Fitting an antibody around a tyrosine on a phage protein

A tyrosine juts from a strand of this target, a phage protein from Enterobacteriaceae, with a phenylalanine and a glutamate nearby and a methionine-glycine-aspartate loop to one side. The binder is an antibody Fv, numbered sequentially along each chain rather than by an antibody scheme. Every structure and binding change here comes from computation, with nothing measured at the bench.

Target: MADKLIRVNEKVSVMASTVASVYIASGYCFVTTIDGEHHELSFMGDCYRTKESFEKAVNAALTGVSSCGQW

Starting design: VH: EVQLVESGGGLVQPGGSLRLSCAASGFTISDFTIHWVRQAPGKGLEWVARIVNAPGVARYADSVKGRFTISADTSKNTAYLQMNSLRAEDTAVYYCAKTSDEGRNNIMDVWGQGTLVTVSS VL: DIQMTQSPSSLSASVGDRVTITCRASQDLTDGDKKYLAWYQQKPGKAPKLLIYWASTLYSGVPSRFSGSGSGTDFTLTISSLQPEDFATYYCQQAFTQDPTFGQGTKVEIK

This is the structural model for those sequences.
């Protein structure tokens, strides 16, 4: 099964299969990887919209469906 | 009564180090984001760094990245700015500030009175 | 980084005057219905105070003579009738990105 890199921020991309959680704290969005690291997800404006888009990208990568777009 | 009080400013030589403190009262810092903003004498405001206390993730301005470290001790309700490899252009009044609510991130509603850092040879 | 440019750099005004300060961002600050622009007031030797957020929403306790407007990249702070306590420096700030930036400031002076 092919795995895909997903951009988290300007300096970090993660393999989709390594994403453990996506969450919001204090209005900022974070991605936790299975190694226990927390990465801040890049966003502009509304972080809830960005969180939702990232979730869709991960799900699409794991199912093999492309979700190219705003990222 | 929500309050932030900075301390730890002073005179330091170039290449030196200094640690600033930002003591919070009237709110719990783990529920909010703490920013540092500086203002050089006679100049405008410059954002320096901020920390989201849970999960403890920081972000820095390019001008200080690799030299400054923001941290927090939630048991003391205090944030810190560790400043290393100080330069003359780091001379400024350093303010700490908090963001208030989700959705208003990066909008700083409560500010401390500031602490002066002077970097002079 | 988003560059924020204020105009004018300074102005002189009398008590009772209507004062307008402009702020231009290097990119659109809108996401949905929100415009991620804040205004701060700073008096000499004091910390900044928040006046307006989301371009036009008055912060709690701020007098109604202060108002904000604008959209996209162009924003305005208006003081409808200048009071003695309003002589200060005003800063706009974008809150659109995770790297907030401020305008260079506009000094409002007596005269």

That tyrosine is target Y28. In the starting model, heavy-chain T33, R50, V52, N105 and N106 surround it, while the light chain follows the target's F43 to D46 loop. Each mutant is built from and compared with the incumbent, the best design so far.

1. Heavy-chain R50L with light-chain Q98H is predicted to bind far more weakly. R50 lies against target Y28 and forms a salt bridge with target E40, while Q98 hydrogen-bonds to E40 and the backbone of target L41 and F43. The mutant cannot be placed reliably, but disturbing both partners of one carboxylate is a plausible cause.

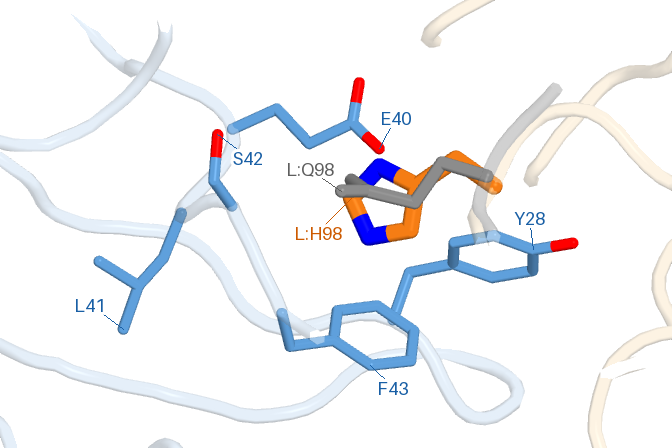
Light-chain Q98H near target Y28, E40 and L41 to F43, with the old side chain gray, the new one orange and target residues blue. In every panel, a dashed line is a polar contact in that particular model; the text counts only contacts that most of the models share.

2. With heavy-chain N105G and light-chain D31Y, Y36N and F96M, predicted binding is weaker. G105 gives up most of the contact with target G27 and Y28. Y31 spreads over the target loop but loses the salt bridge to target R49. N36 still meets target G45, and M96 keeps the backbone hydrogen bond to it with less packing. No single loss can be blamed.

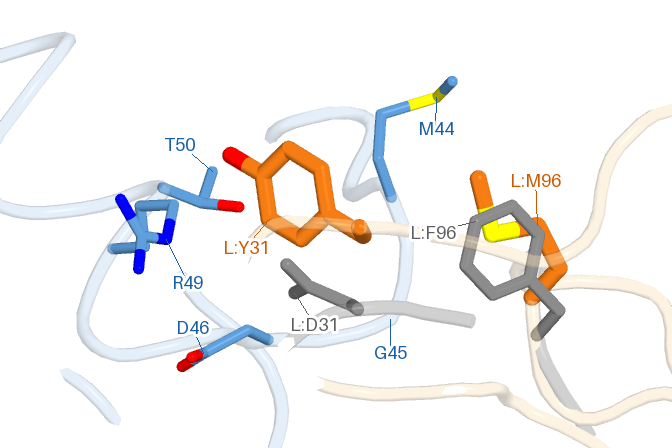
Light-chain D31Y and F96M beside target M44, G45, D46 and R49.

3. Heavy-chain T33S with light-chain D31S is predicted to be harmless, though no improvement, so the incumbent stays. S31 loses the salt bridge to target R49 and the hydrogen bond to target D46, but also ends the close approach of like charges at D46. S33 only grazes target Y28, which gains a hydrogen bond from heavy-chain H35. These effects may cancel.

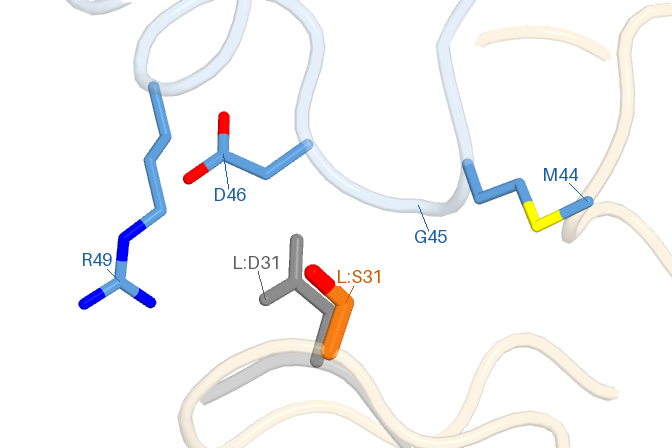
Light-chain D31S near target G45, D46 and R49.

4. Light-chain Q27D plus Y36R is predicted to be harmful. Position 27 loses only a faint touch on target M44, and R36 rests against target G45 as the tyrosine does. The contacts explain little, although a flat ring may cover a glycine better than a flexible, charged side chain can.

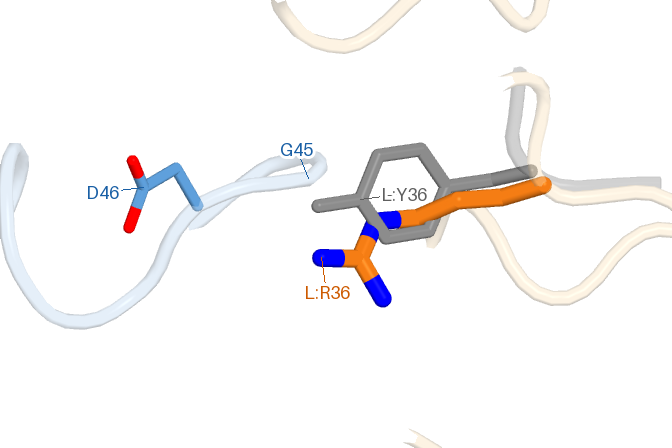
Light-chain Y36R beside target G45 and D46.

5. Combining heavy-chain T33S, R50S and P55K with light-chain F96H makes predicted binding much weaker. No trustworthy complex emerges. The replacements remove the salt bridge to target E40, the proline against target F30 and H38, and the nonpolar ring over target M44 and G45, probably undermining several parts of the site together.

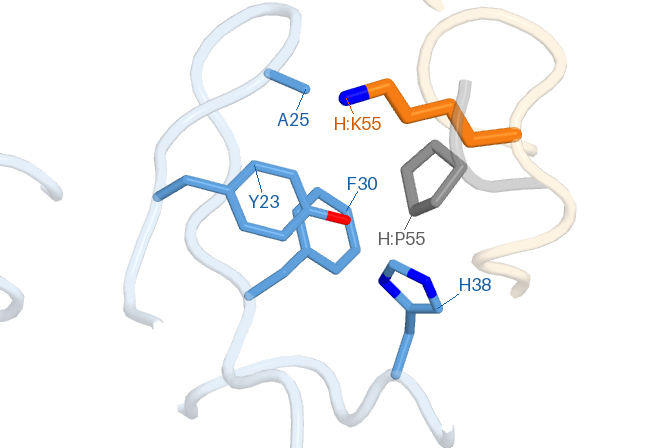
Heavy-chain P55K, laid onto the earlier design's pose, near target Y23, A25, F30 and H38.

6. The heavy-chain R50W and V57G mutant is predicted to bind more weakly. Tryptophan covers target Y28 and E40 but has no charge to offer, and heavy-chain R59 takes over the salt bridge. G57 hardly reaches target F30, which also loses heavy-chain P55. Uncovering that ring may matter as much as losing the arginine.

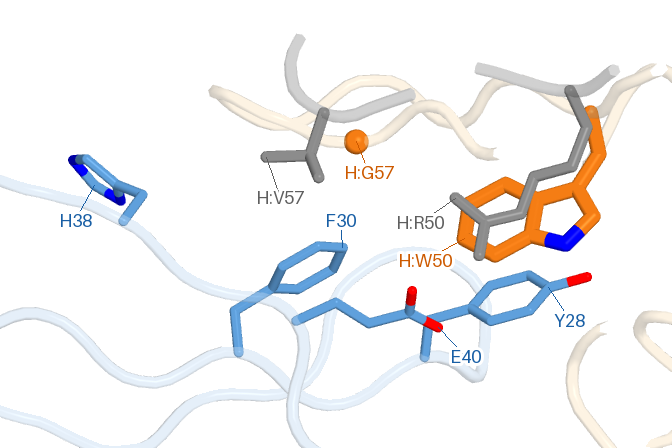
Heavy-chain R50W and V57G among target Y28, F30, H38 and E40.

7. Light-chain F96D with Q98K is predicted to be very harmful. The model finds no dependable arrangement, so any reason is an inference. Aspartate puts a charge where a ring covers target M44 and G45. Lysine might suit target E40, but it cannot both donate and accept hydrogen bonds along the target backbone as glutamine can.

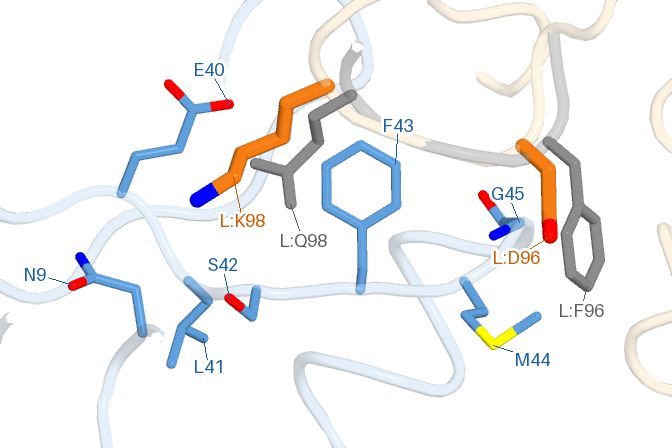
Light-chain Q98K and F96D along target E40 to G45.

8. Predicted binding is weaker for heavy-chain R50N with light-chain T97A. A97 keeps the contact with target M44. N50 hydrogen-bonds to target Y28 but no longer reaches E40, and heavy-chain N105 and N106 stop nestling against the tyrosine. The new hydrogen bond seems a poor trade for a salt bridge and a snug enclosure.

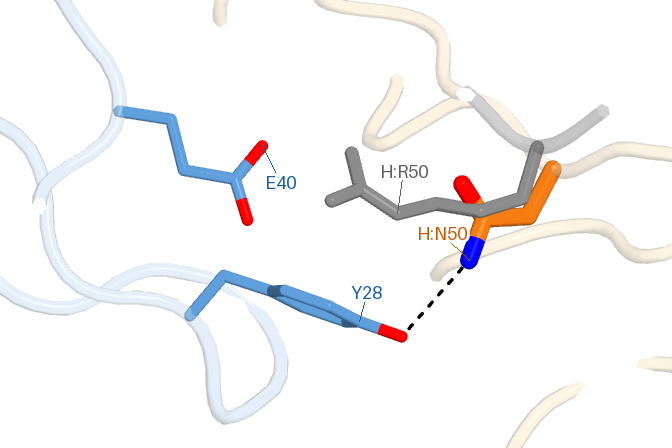
Heavy-chain R50N near target Y28 and E40.

9. Light-chain D31A and Y36L together are predicted to bind more weakly. Both still touch target G45, but alanine has no polar link to target D46 or R49. Since the serine in mutant 3 loses those links too, the cause may instead be the missing ring at 36, or having no polar group at all at 31.

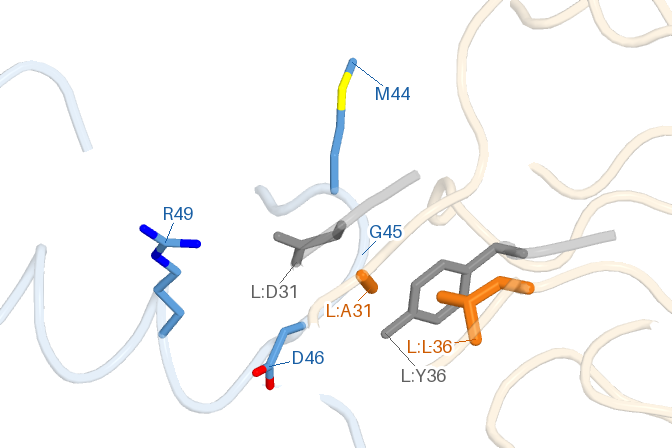
Light-chain D31A and Y36L near target G45, D46 and R49.

10. A mutant carrying heavy-chain R50P and N106H with light-chain Y36F and F96Y has weaker predicted binding. The light-chain rings preserve their contacts, and F36 adds target D46. P50 and H106 both touch target Y28, but the salt bridge to E40 and the hydrogen bonds from position 106 to Y28 are gone. The heavy-chain pair looks the likelier cause.

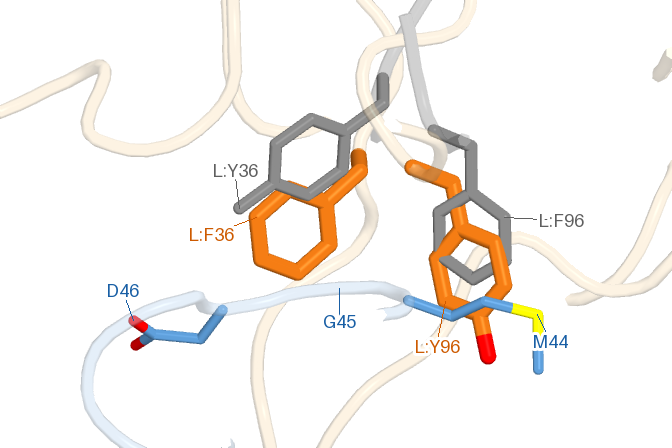
Light-chain F96Y and Y36F over target M44, G45 and D46.

11. Light-chain D31M, G32K, Y36H and F96G are together predicted to weaken binding sharply. The mutant's position on the target is uncertain. Glycine removes the ring covering target M44 and G45, methionine cannot pair with target R49, and K32 may bring a positive charge near that arginine.

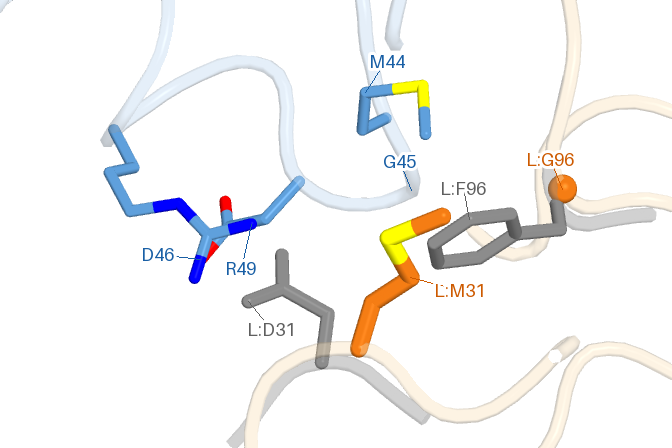
Light-chain D31M and F96G near target M44, G45, D46 and R49.

12. Heavy-chain R50Y and A54G with light-chain D31N and Q98S are predicted to be harmful. Y50 hydrogen-bonds to target E40 and N31 to target R49, so neutral links stand in for the salt bridges. S98 holds target F43 but falls short of E40 and L41, and G54 loses a slight touch on target A25. Reduced support for E40 is one possible explanation.

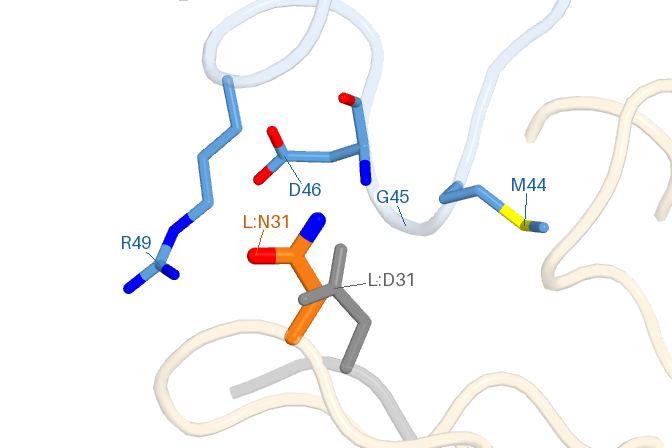
Light-chain D31N near target G45, D46 and R49.

13. With heavy-chain R50S and N106G plus light-chain D31Y and F96M, predicted binding is far weaker, and no credible complex is found. The light-chain pair also appears in mutant 2, which still docks. That casts suspicion on stripping two side chains from around target Y28, one of them also the partner of target E40.

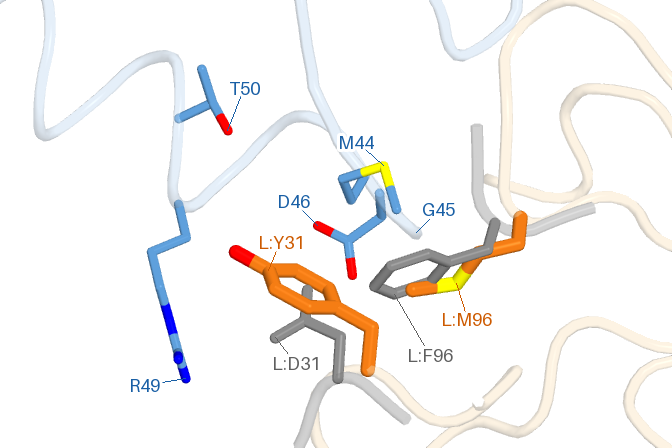
Light-chain D31Y and F96M near target M44, G45, D46 and R49.

14. Heavy-chain T33A with N105P is predicted to bind more tightly and becomes the incumbent. A33 still touches target Y28, and heavy-chain H35 gains a hydrogen bond to it, as in mutant 3, suggesting that a smaller residue at 33 makes room. P105 keeps target G27 and Y28, adds target F43, and may stiffen CDR-H3. Neither replacement is tested alone, so they share the credit.

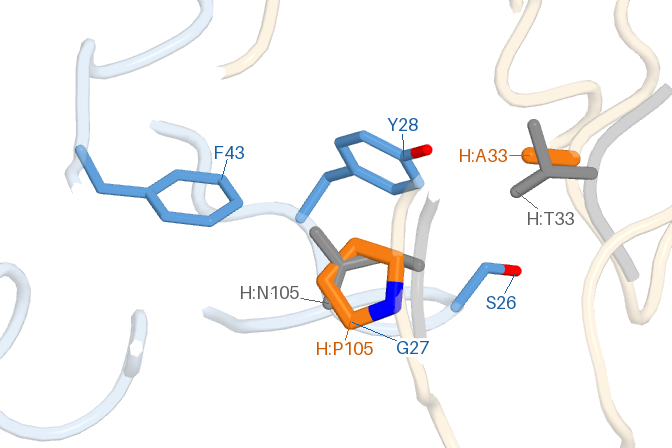
Heavy-chain N105P and T33A around target S26, G27, Y28 and F43.

15. On this new background, heavy-chain A33L, P55K, P105V and N106K make predicted binding much weaker. L33 touches more of the target, from A25 to Y28, but the hydrogen bond from heavy-chain H35 disappears, consistent with crowding. K55 loses target F30, V105 only brushes target S26, and K106 lies against Y28 without the asparagine's hydrogen bonds. Longer side chains apparently cannot replace a close fit here.

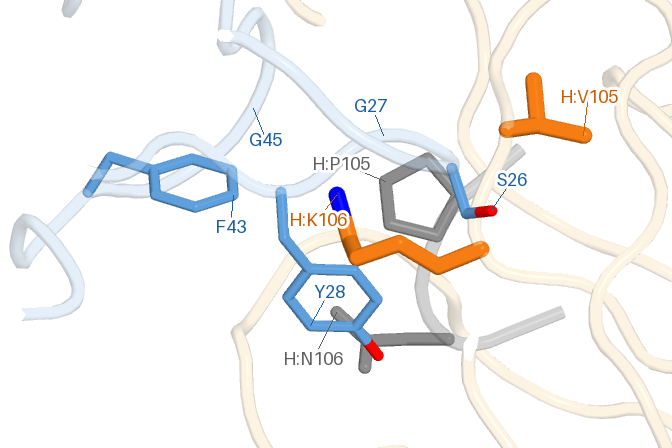
Heavy-chain N106K and P105V near target S26, G27, Y28 and F43.

16. Heavy-chain N53V, A54S, V57I and G103E are predicted to be helpful, and all four carry forward into the new incumbent. I57 keeps target F30 and extends to target H38, a sensible use of an extra nonpolar carbon. V53 and E103 make no lasting contact, and S54 just skims target A25, so their effects may be indirect. Heavy-chain F32 also gains a backbone hydrogen bond to target S26. Isoleucine is the most visible explanation, but it is not isolated.

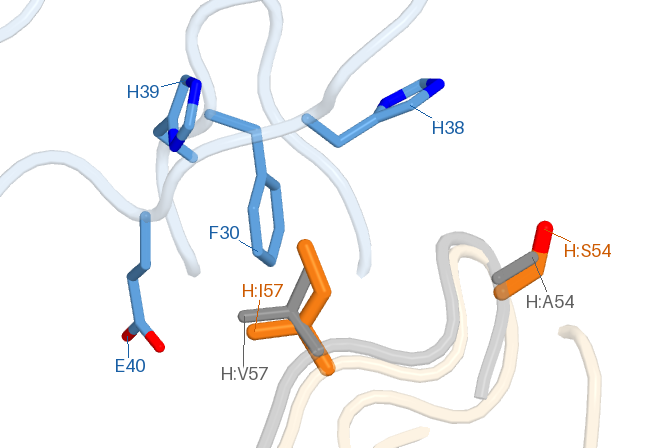
Heavy-chain V57I and A54S near target F30, H38 and E40.

17. Heavy-chain T99N with D101S leaves predicted binding about the same, and is not kept. N99 turns a marginal contact with target S26 into a hydrogen bond to its backbone, while S101 stays peripheral. The backbone bond to target Y28 shifts from heavy-chain N106 to P105, which loses target F43. Contacts seem to be exchanged with no net gain.

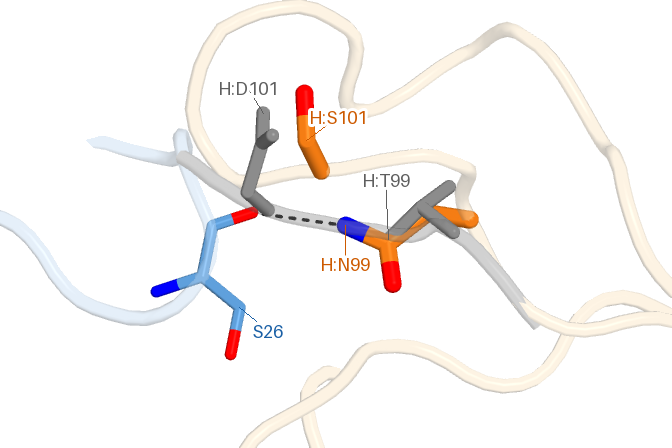
Heavy-chain T99N and D101S beside target S26.

18. Heavy-chain F32Y, A58G and E103T with light-chain Y36F are predicted to be harmless but no better, leaving the incumbent in place. Y32 loses the backbone hydrogen bond to target S26, and positions 58 and 103 remain out of steady contact. F36 covers target G45 and D46, suggesting that the tyrosine's hydroxyl is dispensable.

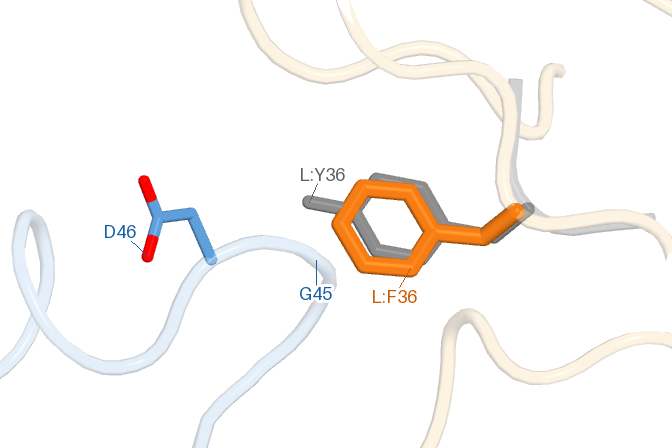
Light-chain Y36F beside target G45 and D46.

The best design is mutant 16, with heavy-chain T33A, N53V, A54S, V57I, G103E and N105P and an unchanged light chain. It is predicted to bind far more tightly than the start, though its modelled interface is only moderately confident.

Final design: VH: EVQLVESGGGLVQPGGSLRLSCAASGFTISDFAIHWVRQAPGKGLEWVARIVVSPGIARYADSVKGRFTISADTSKNTAYLQMNSLRAEDTAVYYCAKTSDEERPNIMDVWGQGTLVTVSS VL: DIQMTQSPSSLSASVGDRVTITCRASQDLTDGDKKYLAWYQQKPGKAPKLLIYWASTLYSGVPSRFSGSGSGTDFTLTISSLQPEDFATYYCQQAFTQDPTFGQGTKVEIK

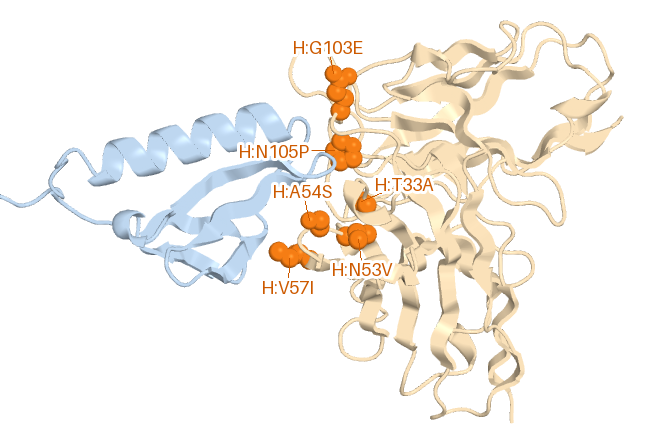
The whole final complex, with the target pale blue, the binder pale orange and side chains that differ from the start as orange spheres.

So what does this target want? The predictions favor a close enclosure of target Y28: a small residue at heavy-chain 33, proline at 105, and hydrogen bonds from H35 and N106. They favor arginine at heavy-chain 50, which both flanks Y28 and pairs with target E40. Every mutant lacking it fares worse, though each carries other replacements too. Target F30 and H38 suit nonpolar cover from heavy-chain V52, P55 and I57.

On the light chain, the predictions favor rings at 36 and 96 over the target's M44 and G45, and glutamine at 98 along the backbone at target F43. Light-chain 31 appears to tolerate serine in place of its salt bridge. Avoid crowding Y28 or stripping its neighbors, uncovering F30, leaving E40 without a positive partner, and putting charges where rings cover the target loop.